Engineer: Which surface of the target does this antibody Fv cover?

Analyst: A mostly helical face of a phosphopantetheine-binding protein from the Rhizobium/Agrobacterium group, where charged side chains flank a hydrophobic patch. Every structure and binding effect here is computed, not measured.

Engineer: The target sequence is: GYVAPEGAVEETLAAIWADLLRVERVGRHDNFFELGGHSLLAVRAVNRLASVFTIDVTLRSLFERPIMTDQAAYIEARLAISVAPSQGHREIEI

The starting design is: VH: QVQLVQSGAEVKKPGSSVKVSCKASGGSIRYVIISWVRQAPGQGLEWMGGIVPLYGRTNYAQKFQGRVTITADESTSTAYMELSSLRSEDTAVYYCARQNFGYSLGPFDYWGRGTLVTVSS VL: DIQMTQSPSTLSASVGDRVTITCRASEGVGNLLAWYQQKPGKAPKLLIYKASTLQSGVPSRFSGSRSGTEFTLTISSLQPDDFATYYCQQYLFLLWTFGGGTKVEIK

This is the structural model for those sequences.
């Protein structure tokens, strides 16, 4: 059954998936592809996750970890060790 | 009770830098997000950036990328925001605000009183 | 970035009026939306989070609702203390955006 997202990463991930998949909600044990995800949506999902969390997110990670909690754990691991793509010396764009 | 105490008002010349502090009472800042939000006279709220000490990460609004640096000192429970290459349009009240970052993501539930930074030639 | 379009920018109302303020997100944010009240010279104060949850100590005349990407703050019967500027804010992880604000003035 439905189990609500726990923590900041899961809550954010669930909101992004729900938006892209056009579903009312995404639970901890939901599978991206079983909820209607496909290759184009997967590309959009990883791009948006990379932008929102400011980490590199691979398409492979979503195919290998399609369960919401598993993808969230991948993101949490990347947050703990990764340097954000935007760095301090970049010029500000308007 | 959590309180966010900010450093006092500052008057700066164009081209200089300002560093504003935000001390959190009542606990560690490791497990919260500290954000900086500014408000120019008569204008709305503008998020500048934030720091997540648990992950050692900062993120900045695109507009401020390259000019803003946000840091945290967990031993003193103090966050800092430094804005460089100041212009007159940077005159604003600068707020620090806190979010829960645990088992549920929260909004800005605590705000500092603000620090007026005036940039004048 | 997710844009938050807030309307109206200014609203004139009388004590006792029902006041409705709207925010629209350019992309889905789930229920991760908050409403703040700000009075002149003061820091913003949290009213509502997760779209519809009332912050502790906030009067029950305030309520929030969500329909897709549209969010509404309602004050059921405006009181003198409610003349202020109101902001919505989406709070997806680490890239927050505020609406432009709604100033509620005495009619």
């Amino acid at each position: 059954g439905y189990v609500a997202p726990e923590g900041a990463v899961e809550e954010t991930l669930a909101a992004i998936w729900a938006d892209l998949l056009r579903v009312e909600r995404v639970g901890r044990h939901d599978n991206f592809f079983e909820l209607g995800g496909h290759s184009l949506l997967a590309v959009r999902a990883v791009n948006r996750l990379a932008s929102v969390f400011t980490i590199d997110v691979t398409l492979r990670s979503l195919f290998e970890r399609p369960i919401m909690t598993d993808q969230a754990a991948y993101i949490e691991a990347r947050l703990a060790i990764s340097v954000a793509p935007s760095q301090g010396h970049r010029e500000i764009e308007i | 009770q959590v309180q966010l105490v900010q450093s006092g008002a500052e008057v700066k010349k164009p081209g200089s830098s300002v560093k504003v502090s935000c001390k959190a009472s009542g606990g560690s800042i490791r497990y919260v997000i500290i954000s900086w939000v500014r408000q120019a006279p008569g204008q709305g709220l503008e998020w500048m950036g934030g720091i997540v000490p648990l992950y050692g990460r900062t993120n900045y609004a695109q507009k401020f990328q390259g000019r803003v640096t946000i840091t945290a000192d967990e031993s003193t429970s103090t966050a800092y925001m430094e804005l460089s290459s100041l212009r007159s349009e940077d005159t604003a009240v600068y707020y620090c605000a806190r979010q829960n970052f645990g088992y549920s993501l929260g909004p800005f539930d605590y705000w500092g009183r603000g620090t007026l930074v005036t940039v004048s030639s | 970035d997710i844009q938050m379009t807030q309307s109206p920018s200014t609203l004139s109302a009388s004590v006792g009026d029902r006041v409705t303020i709207t925010c629209r997100a350019s992309e889905g944010v789930g229920n991760l939306l908050a409403w703040y009240q700000q009075k002149p010279g003061k820091a913003p104060k949290l009213l509502i989070y997760k779209a519809s949850t009332l912050q502790s100590g906030v009067p029950s005349r305030f309520s929030g609702s969500r329909s897709g990407t549209e969010f509404t703050l309602t004050i059921s019967s405006l009181q003198p203390d409610d003349f202020a500027t109101y902001y919505c804010q989406q709070y997806l992880f680490l890239l927050w955006t505020f609406g432009g604000g709604t100033k509620v003035e005495i009619k």

Analyst: Numbering is sequential along each chain. Binder residues are marked heavy or light, and all others are the target's.

Engineer: If we make light L32R and light F93L, do we lose affinity?

Analyst: Yes, predicted affinity falls sharply. Light F93 in CDR-L3 rests against A8, T12, F53 and L79, while light L32 grazes E11 and T12. The mutant has no reliable pose, and neither swap can be blamed alone.

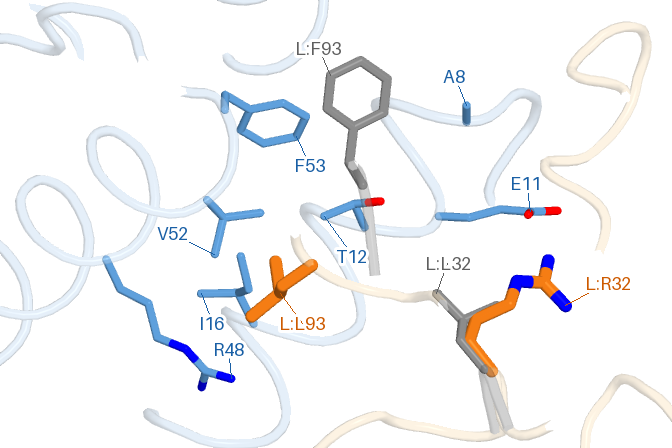
Light F93L and L32R overlaid on the starting pose near E11, T12 and F53, with old side chains gray, new ones orange and target residues blue. In every panel, a dashed line is a polar contact in that particular model; the discussion ignores those that don't recur across predictions.

Engineer: Do heavy Y55P, heavy S104G and light G28D compromise binding relative to the current lead?

Analyst: Yes, severely, in the prediction. Heavy Y55 covers L79 and A80, heavy S104 hydrogen-bonds to E11, and the light G28 backbone bonds to D19 and R48. No dependable pose remains, perhaps because a ring and a hydroxyl vanish while an acid arrives beside D19.

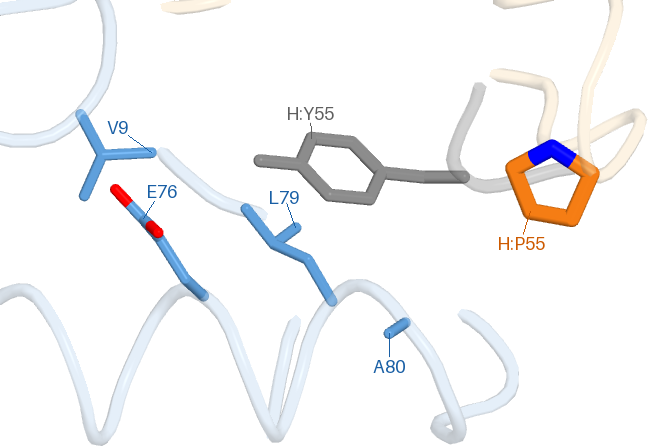
Heavy Y55P overlaid on the starting pose near L79 and A80.

Engineer: Is light F93D alone predicted to improve on the current lead?

Analyst: No, it is a large step backward, with no credible placement. A carboxylate is probably costly to bury where the ring meets A8, F53 and L79.

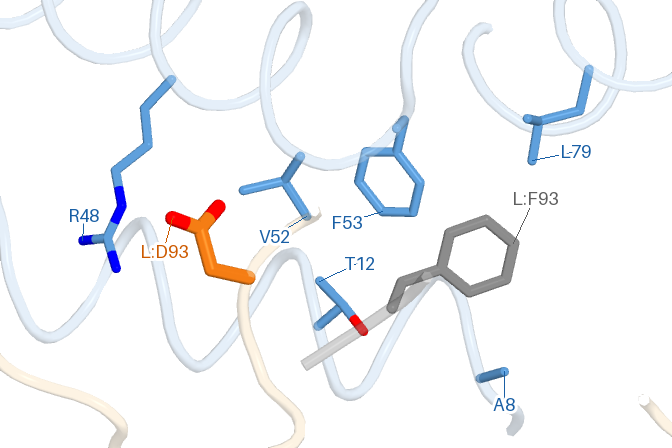
Light F93D overlaid on the starting pose near A8, F53 and L79.

Engineer: Do heavy R57V, heavy S104F and light F93T make this a weaker binder?

Analyst: Yes, it is predicted to be far weaker, and its pose is uncertain. Heavy R57 in CDR-H2 bonds to the T54 backbone and leans on L79. Valine's side chain cannot make that bond, and the other swaps remove E11's serine partner and the ring facing F53.

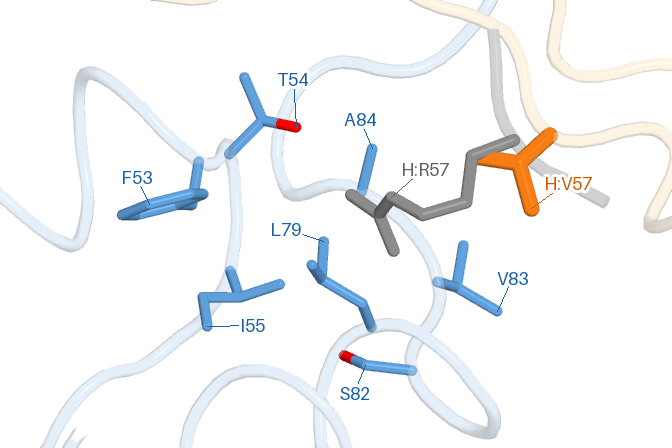
Heavy R57V overlaid on the starting pose near T54 and L79.

Engineer: Does light L94F weaken or strengthen the association?

Analyst: Neither, as modelled, so the starting design stays. Leucine only brushes V52, and phenylalanine only brushes V52 and T54, so the ring apparently finds little to grip.

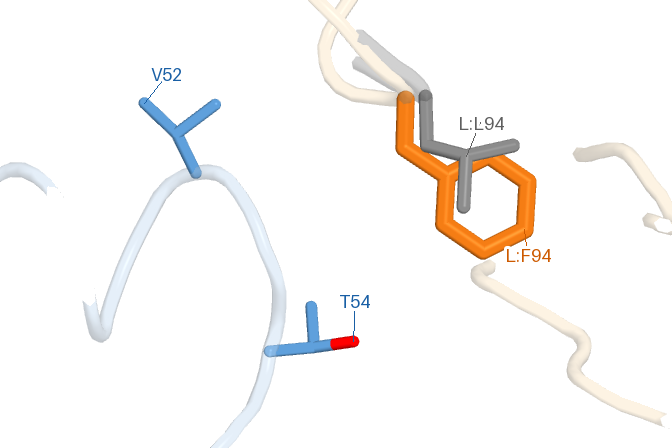
Light L94F beside V52 and T54.

Engineer: Is the light L92Y mutant a poorer binder than the current lead?

Analyst: Yes, far poorer by prediction. Light L92 sits against T12, and tyrosine may be too bulky there, though there is no trustworthy pose to confirm it.

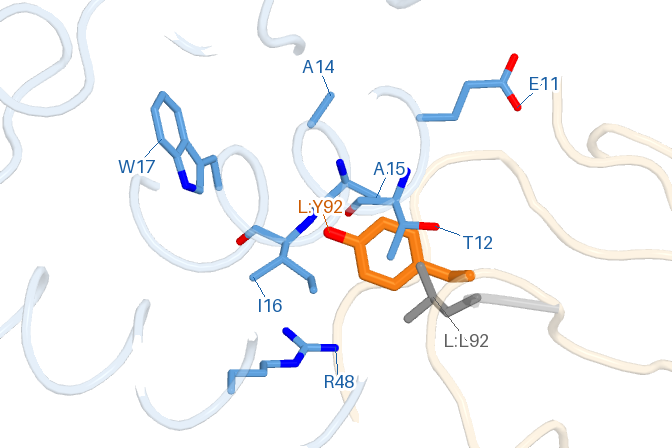
Light L92Y overlaid on the starting pose near T12 and A15.

Engineer: If we combine light E27L, L92G and F93L, do we lose affinity?

Analyst: Yes, computed affinity drops steeply and the placement is unresolved. The swaps remove the charge that pairs light E27 with R48, the leucine against T12 and the ring against F53. Any of these could matter.

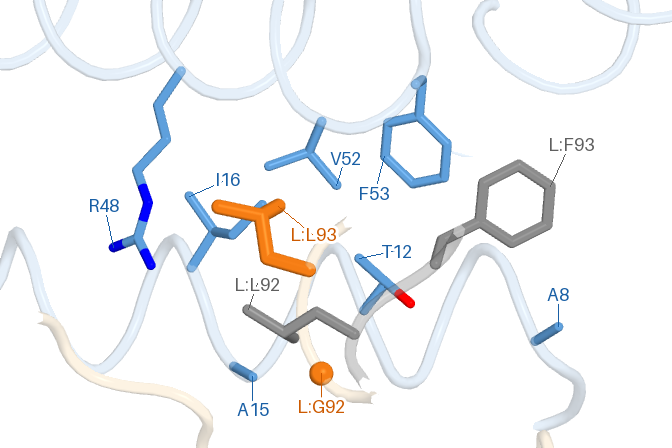
Light F93L and L92G overlaid on the starting pose near T12 and F53.

Engineer: Do heavy Y103R, light V29G and light F93W compromise binding?

Analyst: No, they are a predicted improvement, and this becomes the current lead. In a shifted pose, the larger light W93 trades T12 for V9 and V52. Heavy R103 keeps the backbone bond to G7, and light G29 still skims A15. Heavy R57 gains packing against I55, light L32 against A15 and light L92 against V52. No single swap can take the credit.

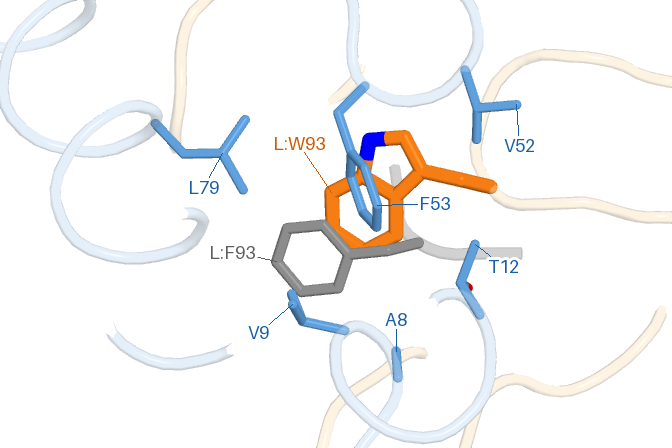
Light F93W among A8, V9, V52, F53 and L79.

Engineer: Is heavy R103G with light W96A predicted to improve on that?

Analyst: Yes, and both swaps carry forward. The pose shifts, and heavy G103 in CDR-H3 bonds to the backbone of A8 instead of G7. Light W93 picks up T12, though heavy F101 loosens from A8, light G28 from R48 and light L32 from A15. Glycine's flexibility may help, but light 96, which has no steady target contact either way, could act indirectly.

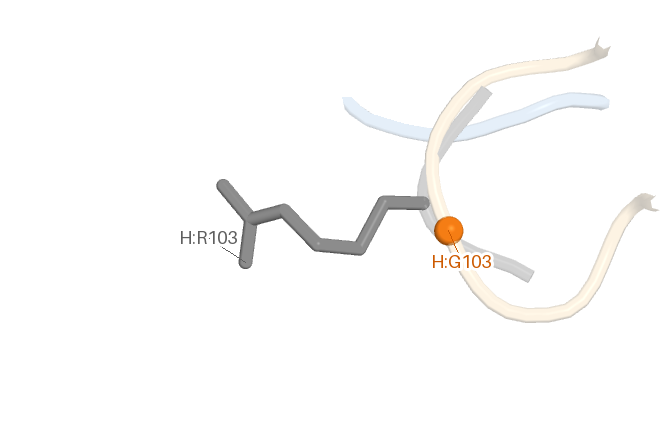
Heavy R103G, with no target residue near enough to draw.

Engineer: Do heavy G103N, heavy S104K and light G28H make a weaker binder?

Analyst: Yes, much weaker, as computed. Heavy N103 returns to G7, and heavy K104 loses the hydrogen bond to E11 despite its complementary charge. Light H28 reaches V23 and E24, which apparently cannot compensate.

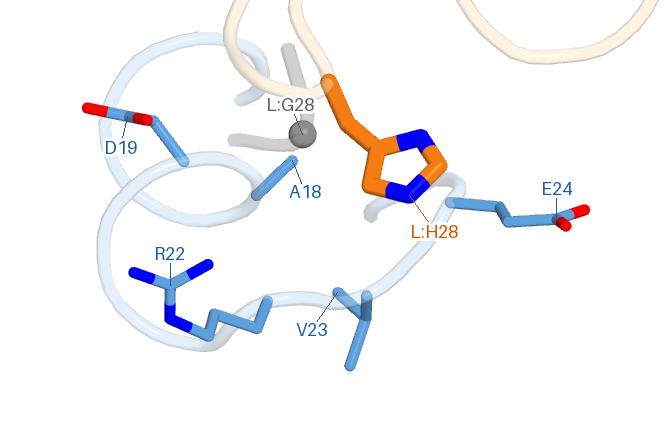
Light G28H near D19, V23 and E24.

Engineer: Does light L94N weaken or strengthen the association?

Analyst: It strengthens the predicted association and joins the current lead. Asparagine only grazes V52, as leucine does, so its own contacts don't explain the gain. The effect may be indirect: heavy N59 now bonds to the S51 backbone, light G28 regains R48 and light L32 regains A15, while light W93 releases T12.

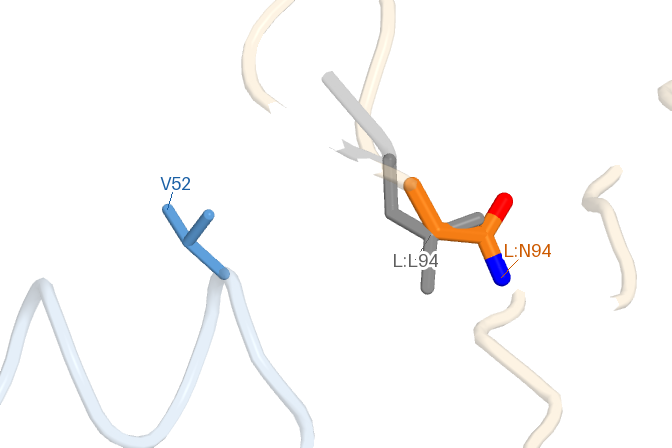
Light L94N beside V52.

Engineer: Is heavy R57G a poorer binder than the current lead?

Analyst: Yes, it is modelled as poorer. Arginine here hydrogen-bonds to the backbone of T54, R78, L79 and I81 and lies against I55 and L79. Glycine merely skims T54, the pose moves, and neighbouring heavy N59 loses S51 and T54. The arginine seems to anchor this loop.

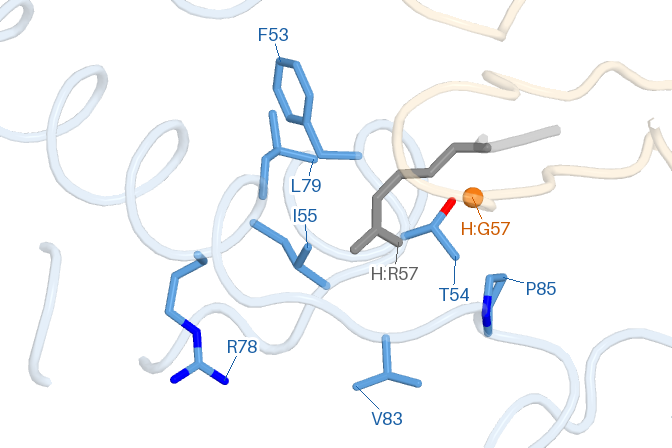
Heavy R57G near T54, I55, R78 and L79.

Engineer: If we make light G29V and light W93F, do we lose affinity?

Analyst: No, predicted affinity is about the same, and the current lead stays. With a shift in pose, light F93 exchanges V9 and V52 for T12, while light V29 hardly meets A15. Either aromatic ring appears to suit the patch.

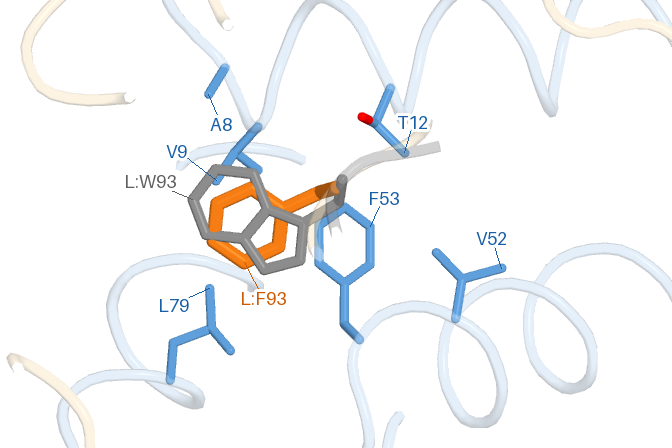
Light W93F among V9, T12, V52 and F53.

Engineer: Do light G28L, G30F and N94R compromise binding?

Analyst: Yes, the predicted loss is large. Light L28 settles against D19 and R22, light F30 covers A15, and light R94 hydrogen-bonds to V52, F53 and T54. But the pose shifts, heavy R57 loses its bond to L79, and heavy N59 its bond to S51. The added contacts may come at the expense of overall fit.

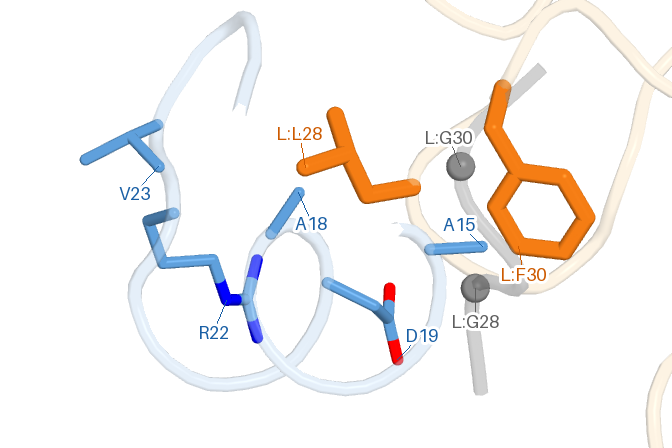
Light G28L and G30F near A15, D19 and R22.

Engineer: Is heavy S104F expected to improve on the current lead?

Analyst: No, it is a step backward. Serine hydrogen-bonds to E11, whereas phenylalanine only brushes A8 and E11. That carboxylate probably prefers a small donor to a nonpolar ring.

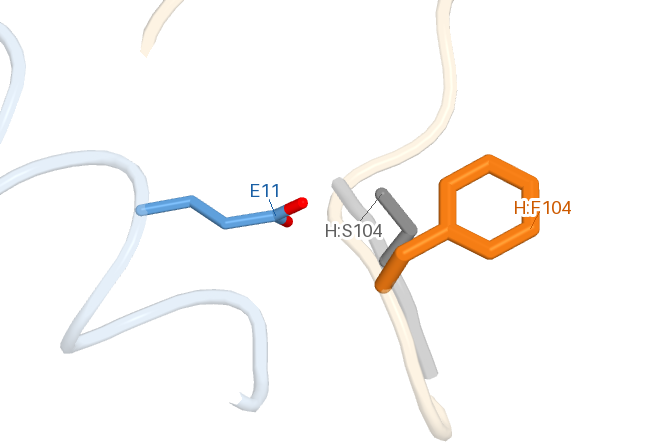
Heavy S104F beside E11.

Engineer: Does heavy R57Y make this a weaker binder?

Analyst: Yes, far weaker in the prediction. Tyrosine keeps the packing against I55 and L79 but none of arginine's hydrogen bonds, so packing alone seems insufficient. The contacts don't explain why it fares worse than glycine.

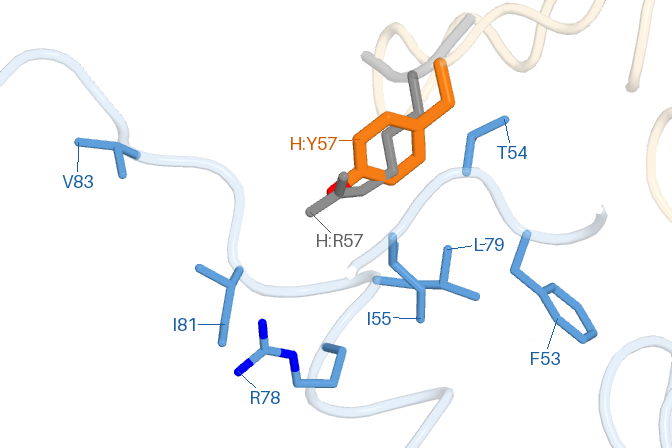
Heavy R57Y near T54, I55, L79 and I81.

Engineer: Does heavy F101M weaken or strengthen the association?

Analyst: It weakens the modelled association. Both side chains scarcely reach A8, but the pose moves, light W93 loses V9 and V52 while gaining T12, and light G28 loses R48. The ring may support the shape of CDR-H3.

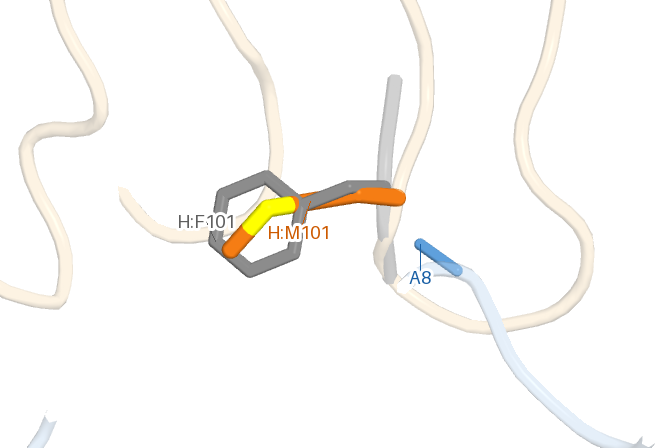
Heavy F101M beside A8.

Engineer: Is heavy G103L a poorer binder than the current lead?

Analyst: Yes, it is predicted to be poorer. Its backbone bond moves from A8 to G7, heavy N59 loses S51, and light W93 loses V52. Tyrosine, arginine and asparagine also pair with G7, suggesting that glycine allows a different loop geometry.

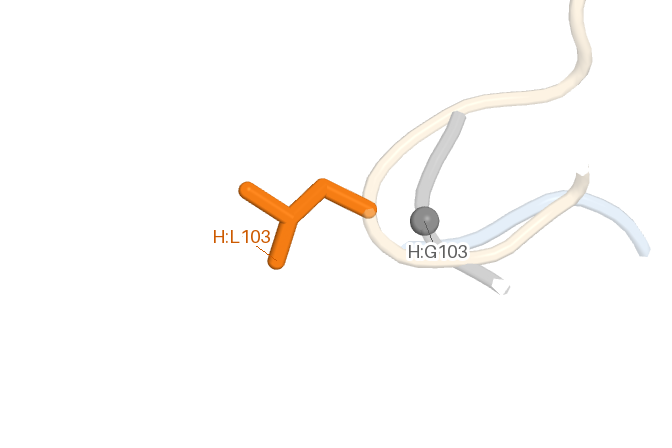
Heavy G103L, with no target residue near enough to draw.

Engineer: Which design is best overall?

Analyst: The current lead, carrying heavy Y103G and light V29G, F93W, L94N and W96A. It is predicted to bind far better than the start, with a confidently modelled interface.

Its sequence is: VH: QVQLVQSGAEVKKPGSSVKVSCKASGGSIRYVIISWVRQAPGQGLEWMGGIVPLYGRTNYAQKFQGRVTITADESTSTAYMELSSLRSEDTAVYYCARQNFGGSLGPFDYWGRGTLVTVSS VL: DIQMTQSPSTLSASVGDRVTITCRASEGGGNLLAWYQQKPGKAPKLLIYKASTLQSGVPSRFSGSRSGTEFTLTISSLQPDDFATYYCQQYLWNLATFGGGTKVEIK

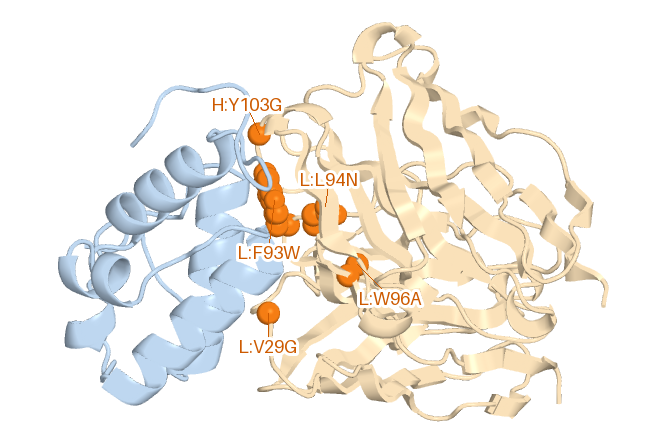
The final complex, with the target pale blue, the binder pale orange and side chains that differ from the start as orange spheres.

Engineer: What does this target want from a binder?

Analyst: The predictions favor tryptophan or phenylalanine at light 93, against A8, F53 and L79, with leucine at light 92. They favor arginine at heavy 57, donating hydrogen bonds to the target's backbone, and serine at heavy 104 for E11. Glycine at heavy 103, phenylalanine at heavy 101 and asparagine at light 94 seem to help through positioning.

The modelled interface also keeps heavy Y55 against L79 and A80, heavy L105 against A8, and salt bridges from light E27 to R48 and light K50 to E11, though no mutant isolates these.

The predictions argue against an acid at light 93, tyrosine at light 92, and giving up the hydrogen bonds at heavy 57 or 104. Mutants that enlarge light G28 also fare badly, though always alongside other swaps.